The target was a cytochrome c domain-containing protein.

Target sequence: MQLPAEAVAATVLIEVVRISALPTRRGVPYPGPVVAHWAGSEADAALVLIESLPGSEQHRCGFSPGWSIRAYGDSLDLALFEAAFCFTCHEVRMQGPAVPPALATQFFDPGALSAQTLLSLFRKAAP

Starting minibinder sequence: QNGRLFLAFLELITQLFESDDFDKSYDELIKLIEKSGLSEDFKSILRMAVANEYEERKKKKEEQQ

A model of the two together, with the target as the first chain:
Amino acid sequence: MQLPAEAVAATVLIEVVRISALPTRRGVPYPGPVVAHWAGSEADAALVLIESLPGSEQHRCGFSPGWSIRAYGDSLDLALFEAAFCFTCHEVRMQGPAVPPALATQFFDPGALSAQTLLSLFRKAAP
Amino acid sequence: QNGRLFLAFLELITQLFESDDFDKSYDELIKLIEKSGLSEDFKSILRMAVANEYEERKKKKEEQQ
Repeated sequence: MQLPAEAVAATVLIEVVRISALPTRRGVPYPGPVVAHWAGSEADAALVLIESLPGSEQHRCGFSPGWSIRAYGDSLDLALFEAAFCFTCHEVRMQGPAVPPALATQFFDPGALSAQTLLSLFRKAAP
Repeated sequence: QNGRLFLAFLELITQLFESDDFDKSYDELIKLIEKSGLSEDFKSILRMAVANEYEERKKKKEEQQ
């Protein structure tokens, strides 16, 4: 999976969100409690895992994301990007000032070890 | 550095669990991860990956019986 390279390099903090609903409009963060913070090398390791997700073909699915990450740089006022993960749809949707349109919607192989491991990482964050 | 080694370990995990001796593969992979120069944050994720692959392979074997 491709993340915005400059935003990844600038990330110092990740908020992990257990999504409770879809946002009311485009650009609004996904609602839900922040269940974990990943900082420094912990954020770096999580982003490398996410980038390791193998791509898969587009398919029809009702996007029902369970978790998102919000990535922050030097300013905590606005996330560089938010990535919402639907493990039912095997789909990721990204939004934020650092996200080019070509990266906004991506599909991943749910059978891949990295995908199963990412789901485990999210579930550990929200036991 | 850490990223390249991490990705190499993900591939190695898949390859070593192609063996029928899943317990041996599990133990060998954990030893290799612990001896690596990776940071603890990367090692923690790799240990999860080993556990996930081990459980998946055992599940598939049970379904074939």

All structures and changes in binding described here were computed by a model, and none was measured.

## Mutant 1

Carrying Ile13Leu, the binder was predicted to bind far more weakly than the starting sequence, which served as the working design. Ile13, in binder helix 1, had packed against target Leu113, and the mutant could not be placed reliably. Leucine differs only in its branching, so shape may have mattered here.

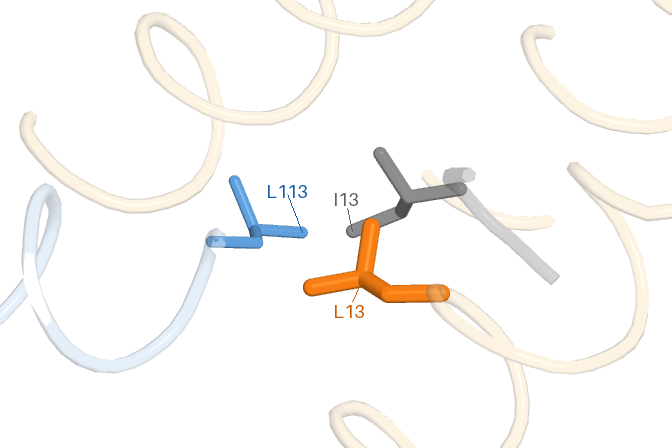
Ile13Leu beside target Leu113, with the old side chain gray, the new one orange and target residues blue. Throughout, dashed lines are the polar contacts of just the one model drawn; the text goes by what most predictions agree on, which may be fewer bonds.

## Mutant 2

The modelled interface of Ile13Leu+Phe42Leu+Ile45Phe+Asn52Lys was far worse than that of the working design. In binder helix 3, Phe42 had rested on target Ala45 and Val48, and Ile45 on target Ala45 and Leu49. Binder Asn52 had hydrogen-bonded to target Thr117, Ser120 and the Gln116 backbone. No dependable pose emerged, but Ile13Leu alone had done the same, leaving the other mutations untested in effect.

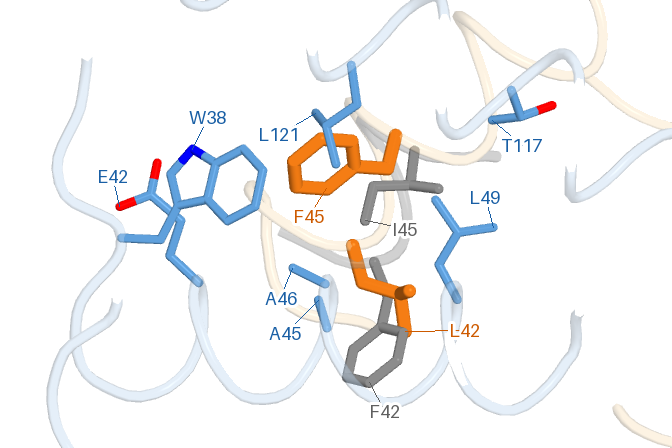
Ile45Phe and Phe42Leu, overlaid on the earlier pose, near target Ala45, Ala46 and Leu49.

## Mutant 3

Phe42Tyr+Met48Ser+Asn52His+Glu56Ile gave a large predicted loss of affinity, with no clear binding mode. All four mutations lay in helix 3, where Met48 had covered target Thr117, Ser120 and Leu121, and Glu56 had only grazed target Gln116. Serine offers little of methionine's hydrophobic surface, though no single cause could be separated.

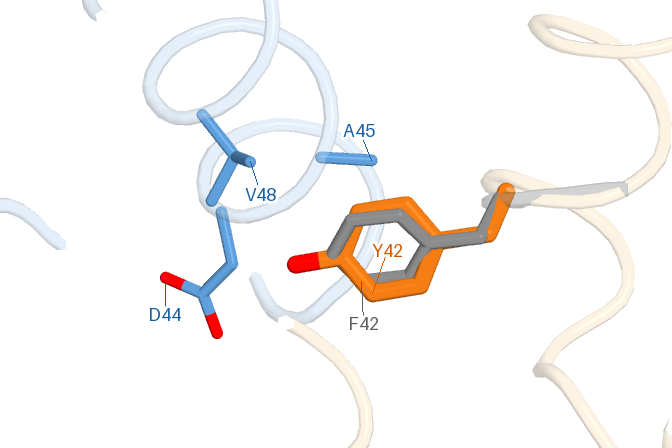
Phe42Tyr, overlaid on the earlier pose, near target Asp44, Ala45 and Val48.

## Mutant 4

With Ile45Tyr+Glu56Leu, binding was expected to be far weaker, and the pose was uncertain. Binder Ile45 had been more closely engaged than Glu56, so a bulky ring crowding target Ala45 and Leu49 was a plausible, unisolated cause.

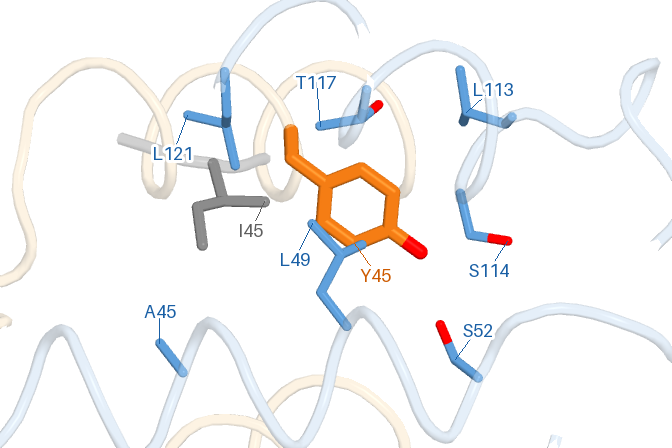
Ile45Tyr near target Ala45, Leu49, Thr117 and Leu121.

## Mutant 5

The interface of Asp41Tyr+Glu56Arg was computed to be much poorer. Binder Asp41, early in helix 3, had hydrogen-bonded to target Ser41 and the Glu42 backbone, despite lying near the like charge of Glu42. Tyrosine touched both residues but made neither bond, while binder Arg56 remained marginal to target Gln116.

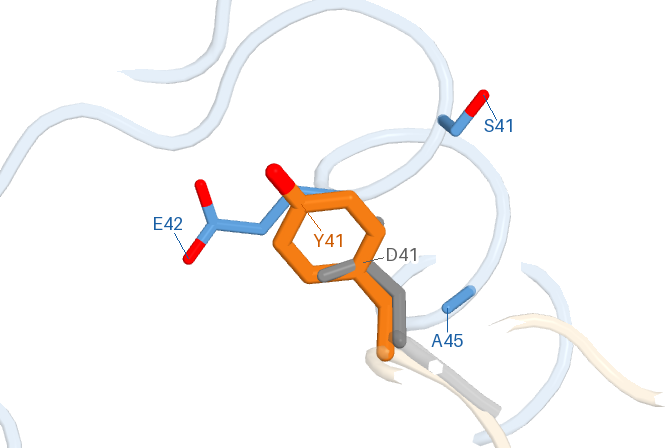
Asp41Tyr beside target Ser41, Glu42 and Ala45.

## Mutant 6

Asp41Asn caused a large drop in predicted affinity. Asparagine removed the like-charge pairing and kept the hydrogen bond to target Ser41, but lost the one to the target Glu42 backbone. That loss may have contributed; relieving the repulsion was evidently not enough.

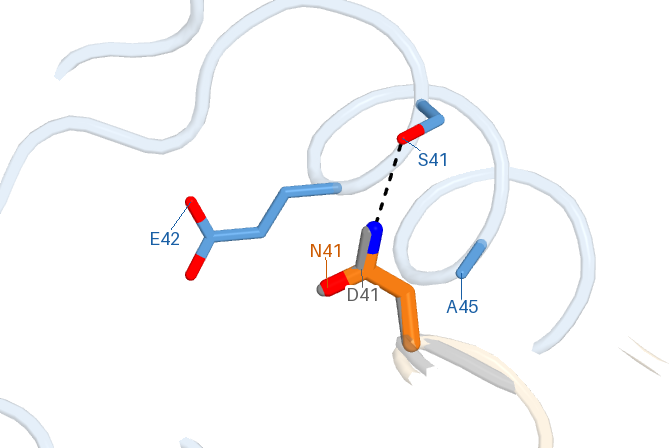
Asp41Asn beside target Ser41, Glu42 and Ala45.

## Mutant 7

Carrying Phe42Gly+Ile45Gln, the binder was predicted to be far weaker and found no convincing pose. The mutations removed one hydrophobic side chain and made another polar, probably undermining the packing on target Ala45, Val48 and Leu49.

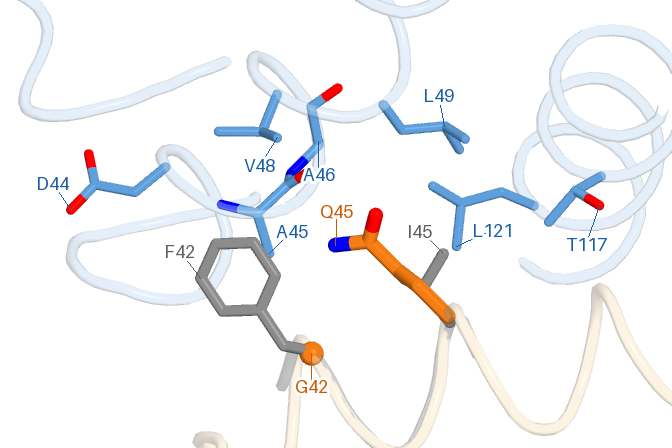
Ile45Gln and Phe42Gly, overlaid on the earlier pose, near target Ala45, Val48 and Leu49.

## Mutant 8

The modelled interface of Gly3Ala+Asp41Gly+Phe42Trp+Lys59Arg roughly equalled that of the working design, which was retained. Binder Gly41 bonded to target Ser41 through its backbone, without a repelling charge, and Trp42 extended the ring's contacts to target Ser41 and Asp44. Binder Ala3 scarcely reached target Val48, and Arg59 made no lasting contact. Elsewhere, binder Ile45 exchanged target Leu49 for Ala46 and Leu121, Leu7 exchanged target Ser52 for Val48, and Leu10 left target Leu113. Gains and losses apparently cancelled.

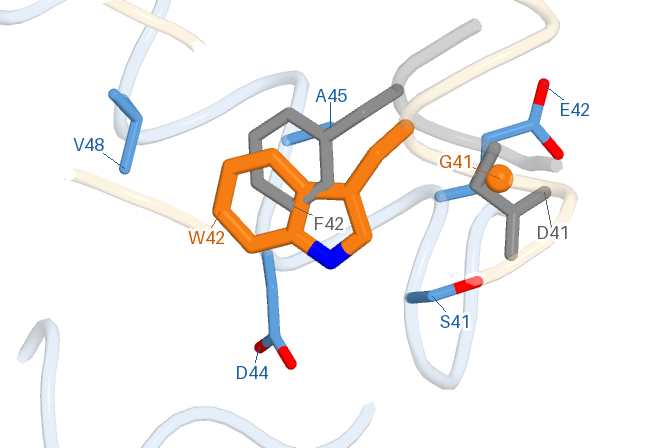
Phe42Trp and Asp41Gly near target Ser41, Glu42, Asp44, Ala45 and Val48.

## Mutant 9

Phe6Arg+Leu10Phe brought a large predicted loss of affinity and a different pose. In binder helix 1, Phe6 had packed on target Val48 and Leu49, and Leu10 on target Leu113. Arg6 kept the Val48 contact and formed a salt bridge with target Glu51, while Phe10 merely brushed target Ser52. The ion pair seemingly could not replace the lost hydrophobic packing.

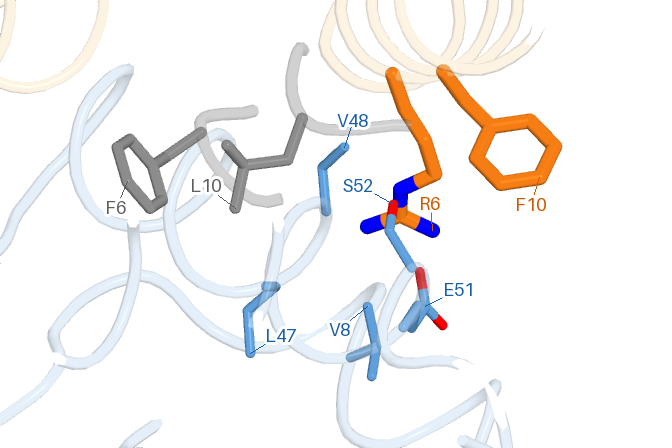
Phe6Arg and Leu10Phe, with the old binder overlaid on the new pose, near target Val48, Glu51 and Ser52.

## Mutant 10

With Asp41Glu+Phe42Asp+Ala49Arg+Glu56Ser, predicted binding was far weaker and the placement unresolved. Binder Ala49, in helix 3, had fitted against target Leu113 and Thr117, where arginine may have been too large. An aspartate at binder position 42 would also put charge on a hydrophobic patch near acidic target residues.

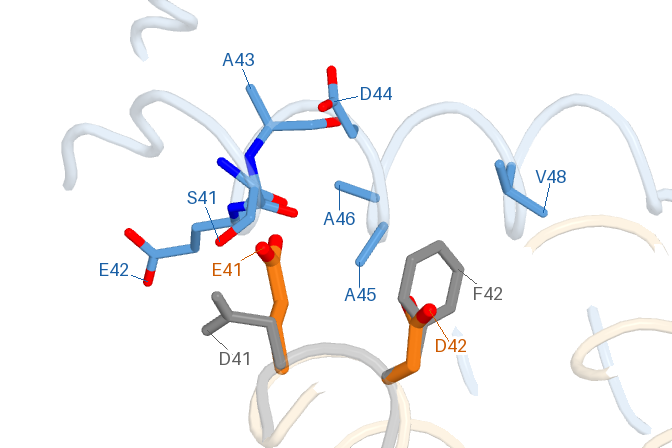
Asp41Glu and Phe42Asp, overlaid on the earlier pose, near target Glu42, Asp44, Ala45 and Val48.

## Mutant 11

The interface of Glu56Thr was computed to be better, and this mutant became the working design. Where glutamate had hardly touched target Gln116, the short, neutral threonine formed a hydrogen bond, the likely source of the gain.

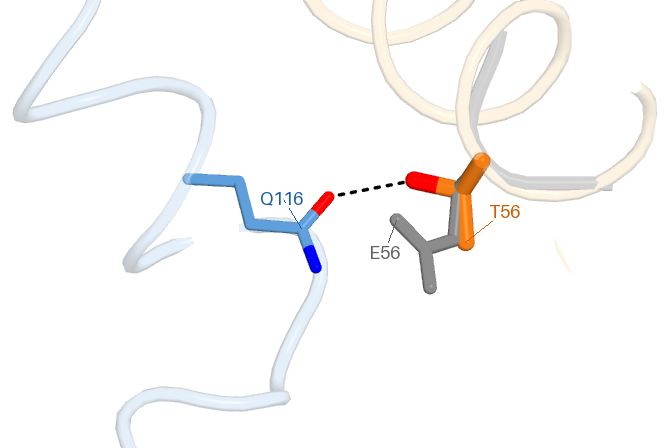
Glu56Thr beside target Gln116.

## Mutant 12

Phe42Trp, added to the new working design, produced a large predicted loss of affinity. The pose shifted as the ring left target Val48 and met target Trp38, Glu42, Ala46 and Leu121, keeping Ala45. Binder Asp41 lost its bond to target Ser41, and binder Leu10 lost target Leu113. Tryptophan had been tolerated alongside Gly41 in mutant 8, so its fit apparently depended on its neighbours.

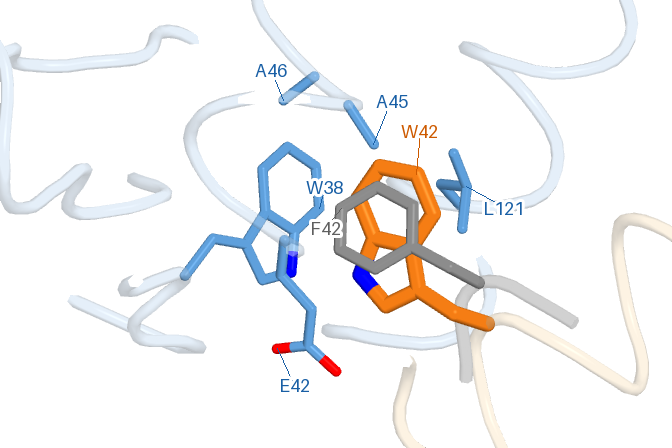
Phe42Trp, with the old binder overlaid on the new pose, near target Trp38, Glu42, Ala45, Ala46 and Leu121.

## Mutant 13

Carrying Ser39Glu+Phe42Trp, the binder was predicted to be stronger, and both mutations entered the working design. Binder Ser39, in the loop before helix 3, had made no stable contact, whereas Glu39 hydrogen-bonded to target Ser41. Trp42 now lay on target Asp44, Ala45 and Val48, while binder Leu7 gained target Val48 and Ile45 traded target Leu49 for Leu121. Only Glu39 distinguished this mutant from the previous one, suggesting that it secured a pose suited to tryptophan.

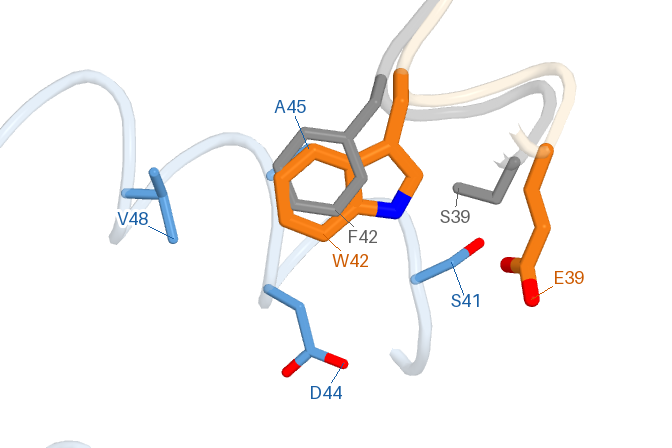
Phe42Trp and Ser39Glu near target Ser41, Asp44, Ala45 and Val48.

## Mutant 14

The modelled interface of Leu5Glu+Thr14Val+Asp41Gly+Asn52Val was better, and all four mutations were carried forward. In binder helix 1, Glu5 stayed clear of the target, while Val14 kept threonine's contact with target Leu113 using a fully nonpolar side chain. Binder Gly41 removed the charge beside target Glu42 and bonded to target Ser41 through its backbone. Binder Val52 gave up asparagine's hydrogen bonds and packed on target Leu113 and Gln116, and Thr56 lost its bond to that glutamine. Better packing and less repulsion may have outweighed the lost bonds, but no mutation was isolated.

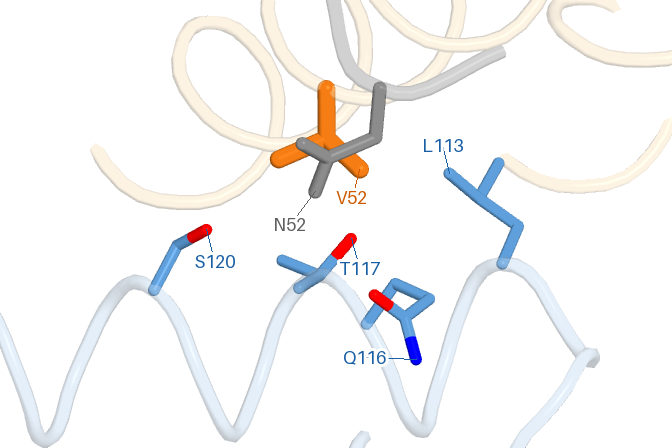
Asn52Val near target Leu113, Gln116, Thr117 and Ser120.

## Mutant 15

Gly3Ala+Ser25Ala+Trp42Tyr+Met48Thr left predicted affinity about level and was not adopted. Binder Tyr42 lost target Val48, which binder Ala3 now packed against. Binder Thr48 kept target Thr117 and Leu121, lost Ser120, and hydrogen-bonded to Lys124, which methionine had only packed on. Ala25, in binder helix 2, remained outside the interface.

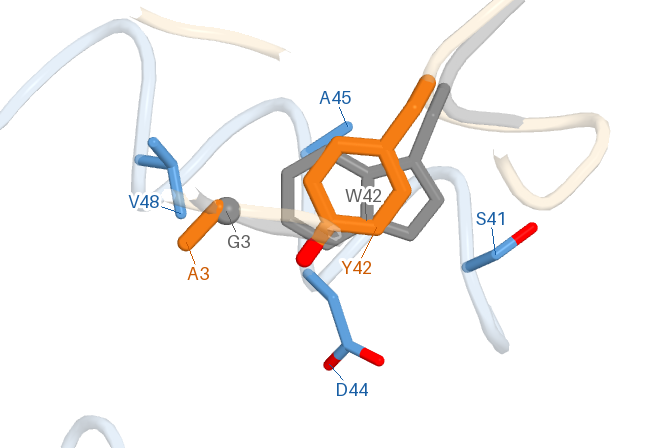
Trp42Tyr and Gly3Ala near target Ser41, Asp44, Ala45 and Val48.

## Mutant 16

With Leu10Gln+Glu40Lys+Gly41Lys+Ile45Phe, the binder was expected to be far weaker and had no reliable pose. Binder Leu10 and Glu40 had been peripheral, but Gly41 had bonded to target Ser41 and Ile45 had packed on target Ala45, Ala46 and Leu121. Bulk at these two close contacts was a plausible cause.

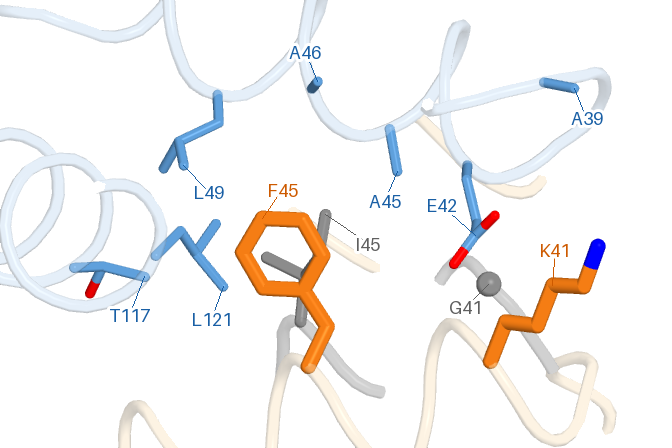
Ile45Phe and Gly41Lys near target Glu42, Ala45, Ala46 and Leu121.

## Mutant 17

The interface of Phe6Arg+Ala49Leu was predicted to be far worse, with no settled binding mode. Arginine again replaced the ring covering target Val48 and Leu49, and leucine enlarged the side chain facing target Leu113 and Thr117. Either could have been responsible.

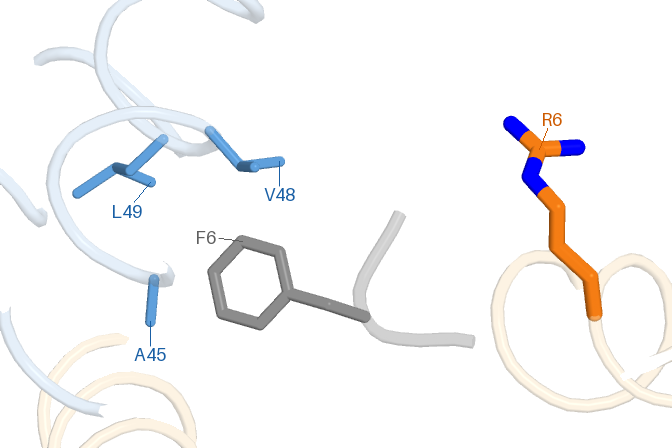
Phe6Arg, overlaid on the earlier pose, near target Ala45, Val48 and Leu49.

## Mutant 18

Leu7Ile+Glu39Asp+Met48Leu+Ala49Val gave a large predicted loss of affinity. Binder Ile7, Leu48 and Val49 kept their predecessors' partners, but the shorter Asp39 hardly reached target Ser41. Binder Ile13 and Val14 lost target Leu113, and Ile45 lost target Leu121, despite new contacts from binder Glu53 and Thr56. The larger Val49 may have wedged the surfaces apart.

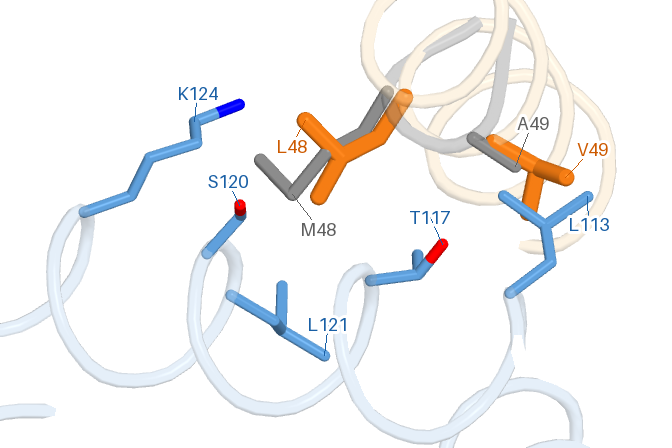
Met48Leu and Ala49Val near target Leu113, Thr117, Ser120, Leu121 and Lys124.

## Mutant 19

Carrying Trp42Tyr+Gln64Ala, the binder was predicted to bind about as well as the working design, which was kept. Binder Tyr42 retained target Ser41, Asp44 and Ala45 but not Val48, and binder Glu39 came near the like charge of target Asp44. Position 64, late in helix 3, had no steady contact in either form, so tyrosine appeared an adequate substitute.

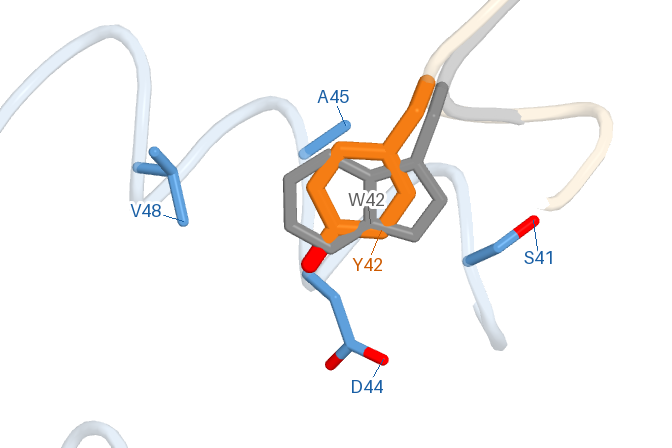
Trp42Tyr near target Ser41, Asp44, Ala45 and Val48.

## The final design

The best design was mutant 14, carrying Leu5Glu+Thr14Val+Ser39Glu+Asp41Gly+Phe42Trp+Asn52Val+Glu56Thr. Its interface was modelled with confidence and predicted to be far better than the starting one.

Final sequence: QNGREFLAFLELIVQLFESDDFDKSYDELIKLIEKSGLEEGWKSILRMAVAVEYETRKKKKEEQQ

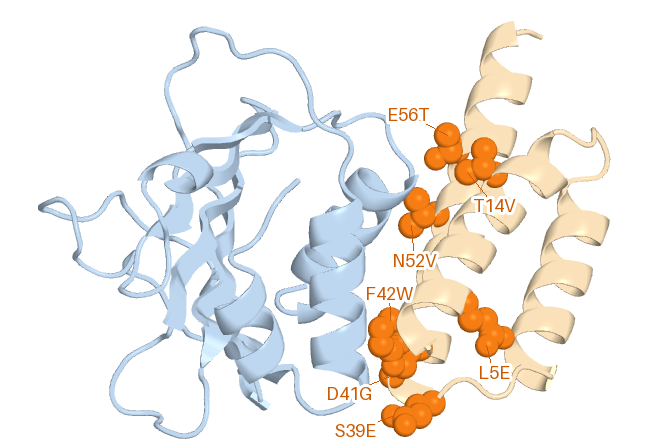
The final complex, with the target pale blue, the binder pale orange and side chains that differ from the start as orange spheres.

The predictions favored mostly hydrophobic packing on two helical stretches of the target. On the first, binder Phe6 and Leu7 covered target Val48, with Phe6 also reaching Leu49, and an aromatic residue at binder position 42 lay over target Asp44 and Ala45. Tryptophan suited that position when accompanied by Glu39 or Gly41, both of which contacted target Ser41, and tyrosine served about equally with both present. Binder Ile45 bridged the two stretches. On the second, binder Ile13, Val14, Ala49 and Val52 surrounded target Leu113, while Met48 spanned target Thr117 to Lys124. Threonine was preferred to glutamate at binder position 56, although its hydrogen bond did not persist.

The predictions disfavored leucine at binder position 13, asparagine in place of Asp41, and Trp42 without a supporting neighbour. On the weaker evidence of combined mutations, they also argued against arginine at binder position 6, long side chains at 41, nonaromatic residues at 42, aromatic or polar residues at 45, and anything larger than alanine at 49.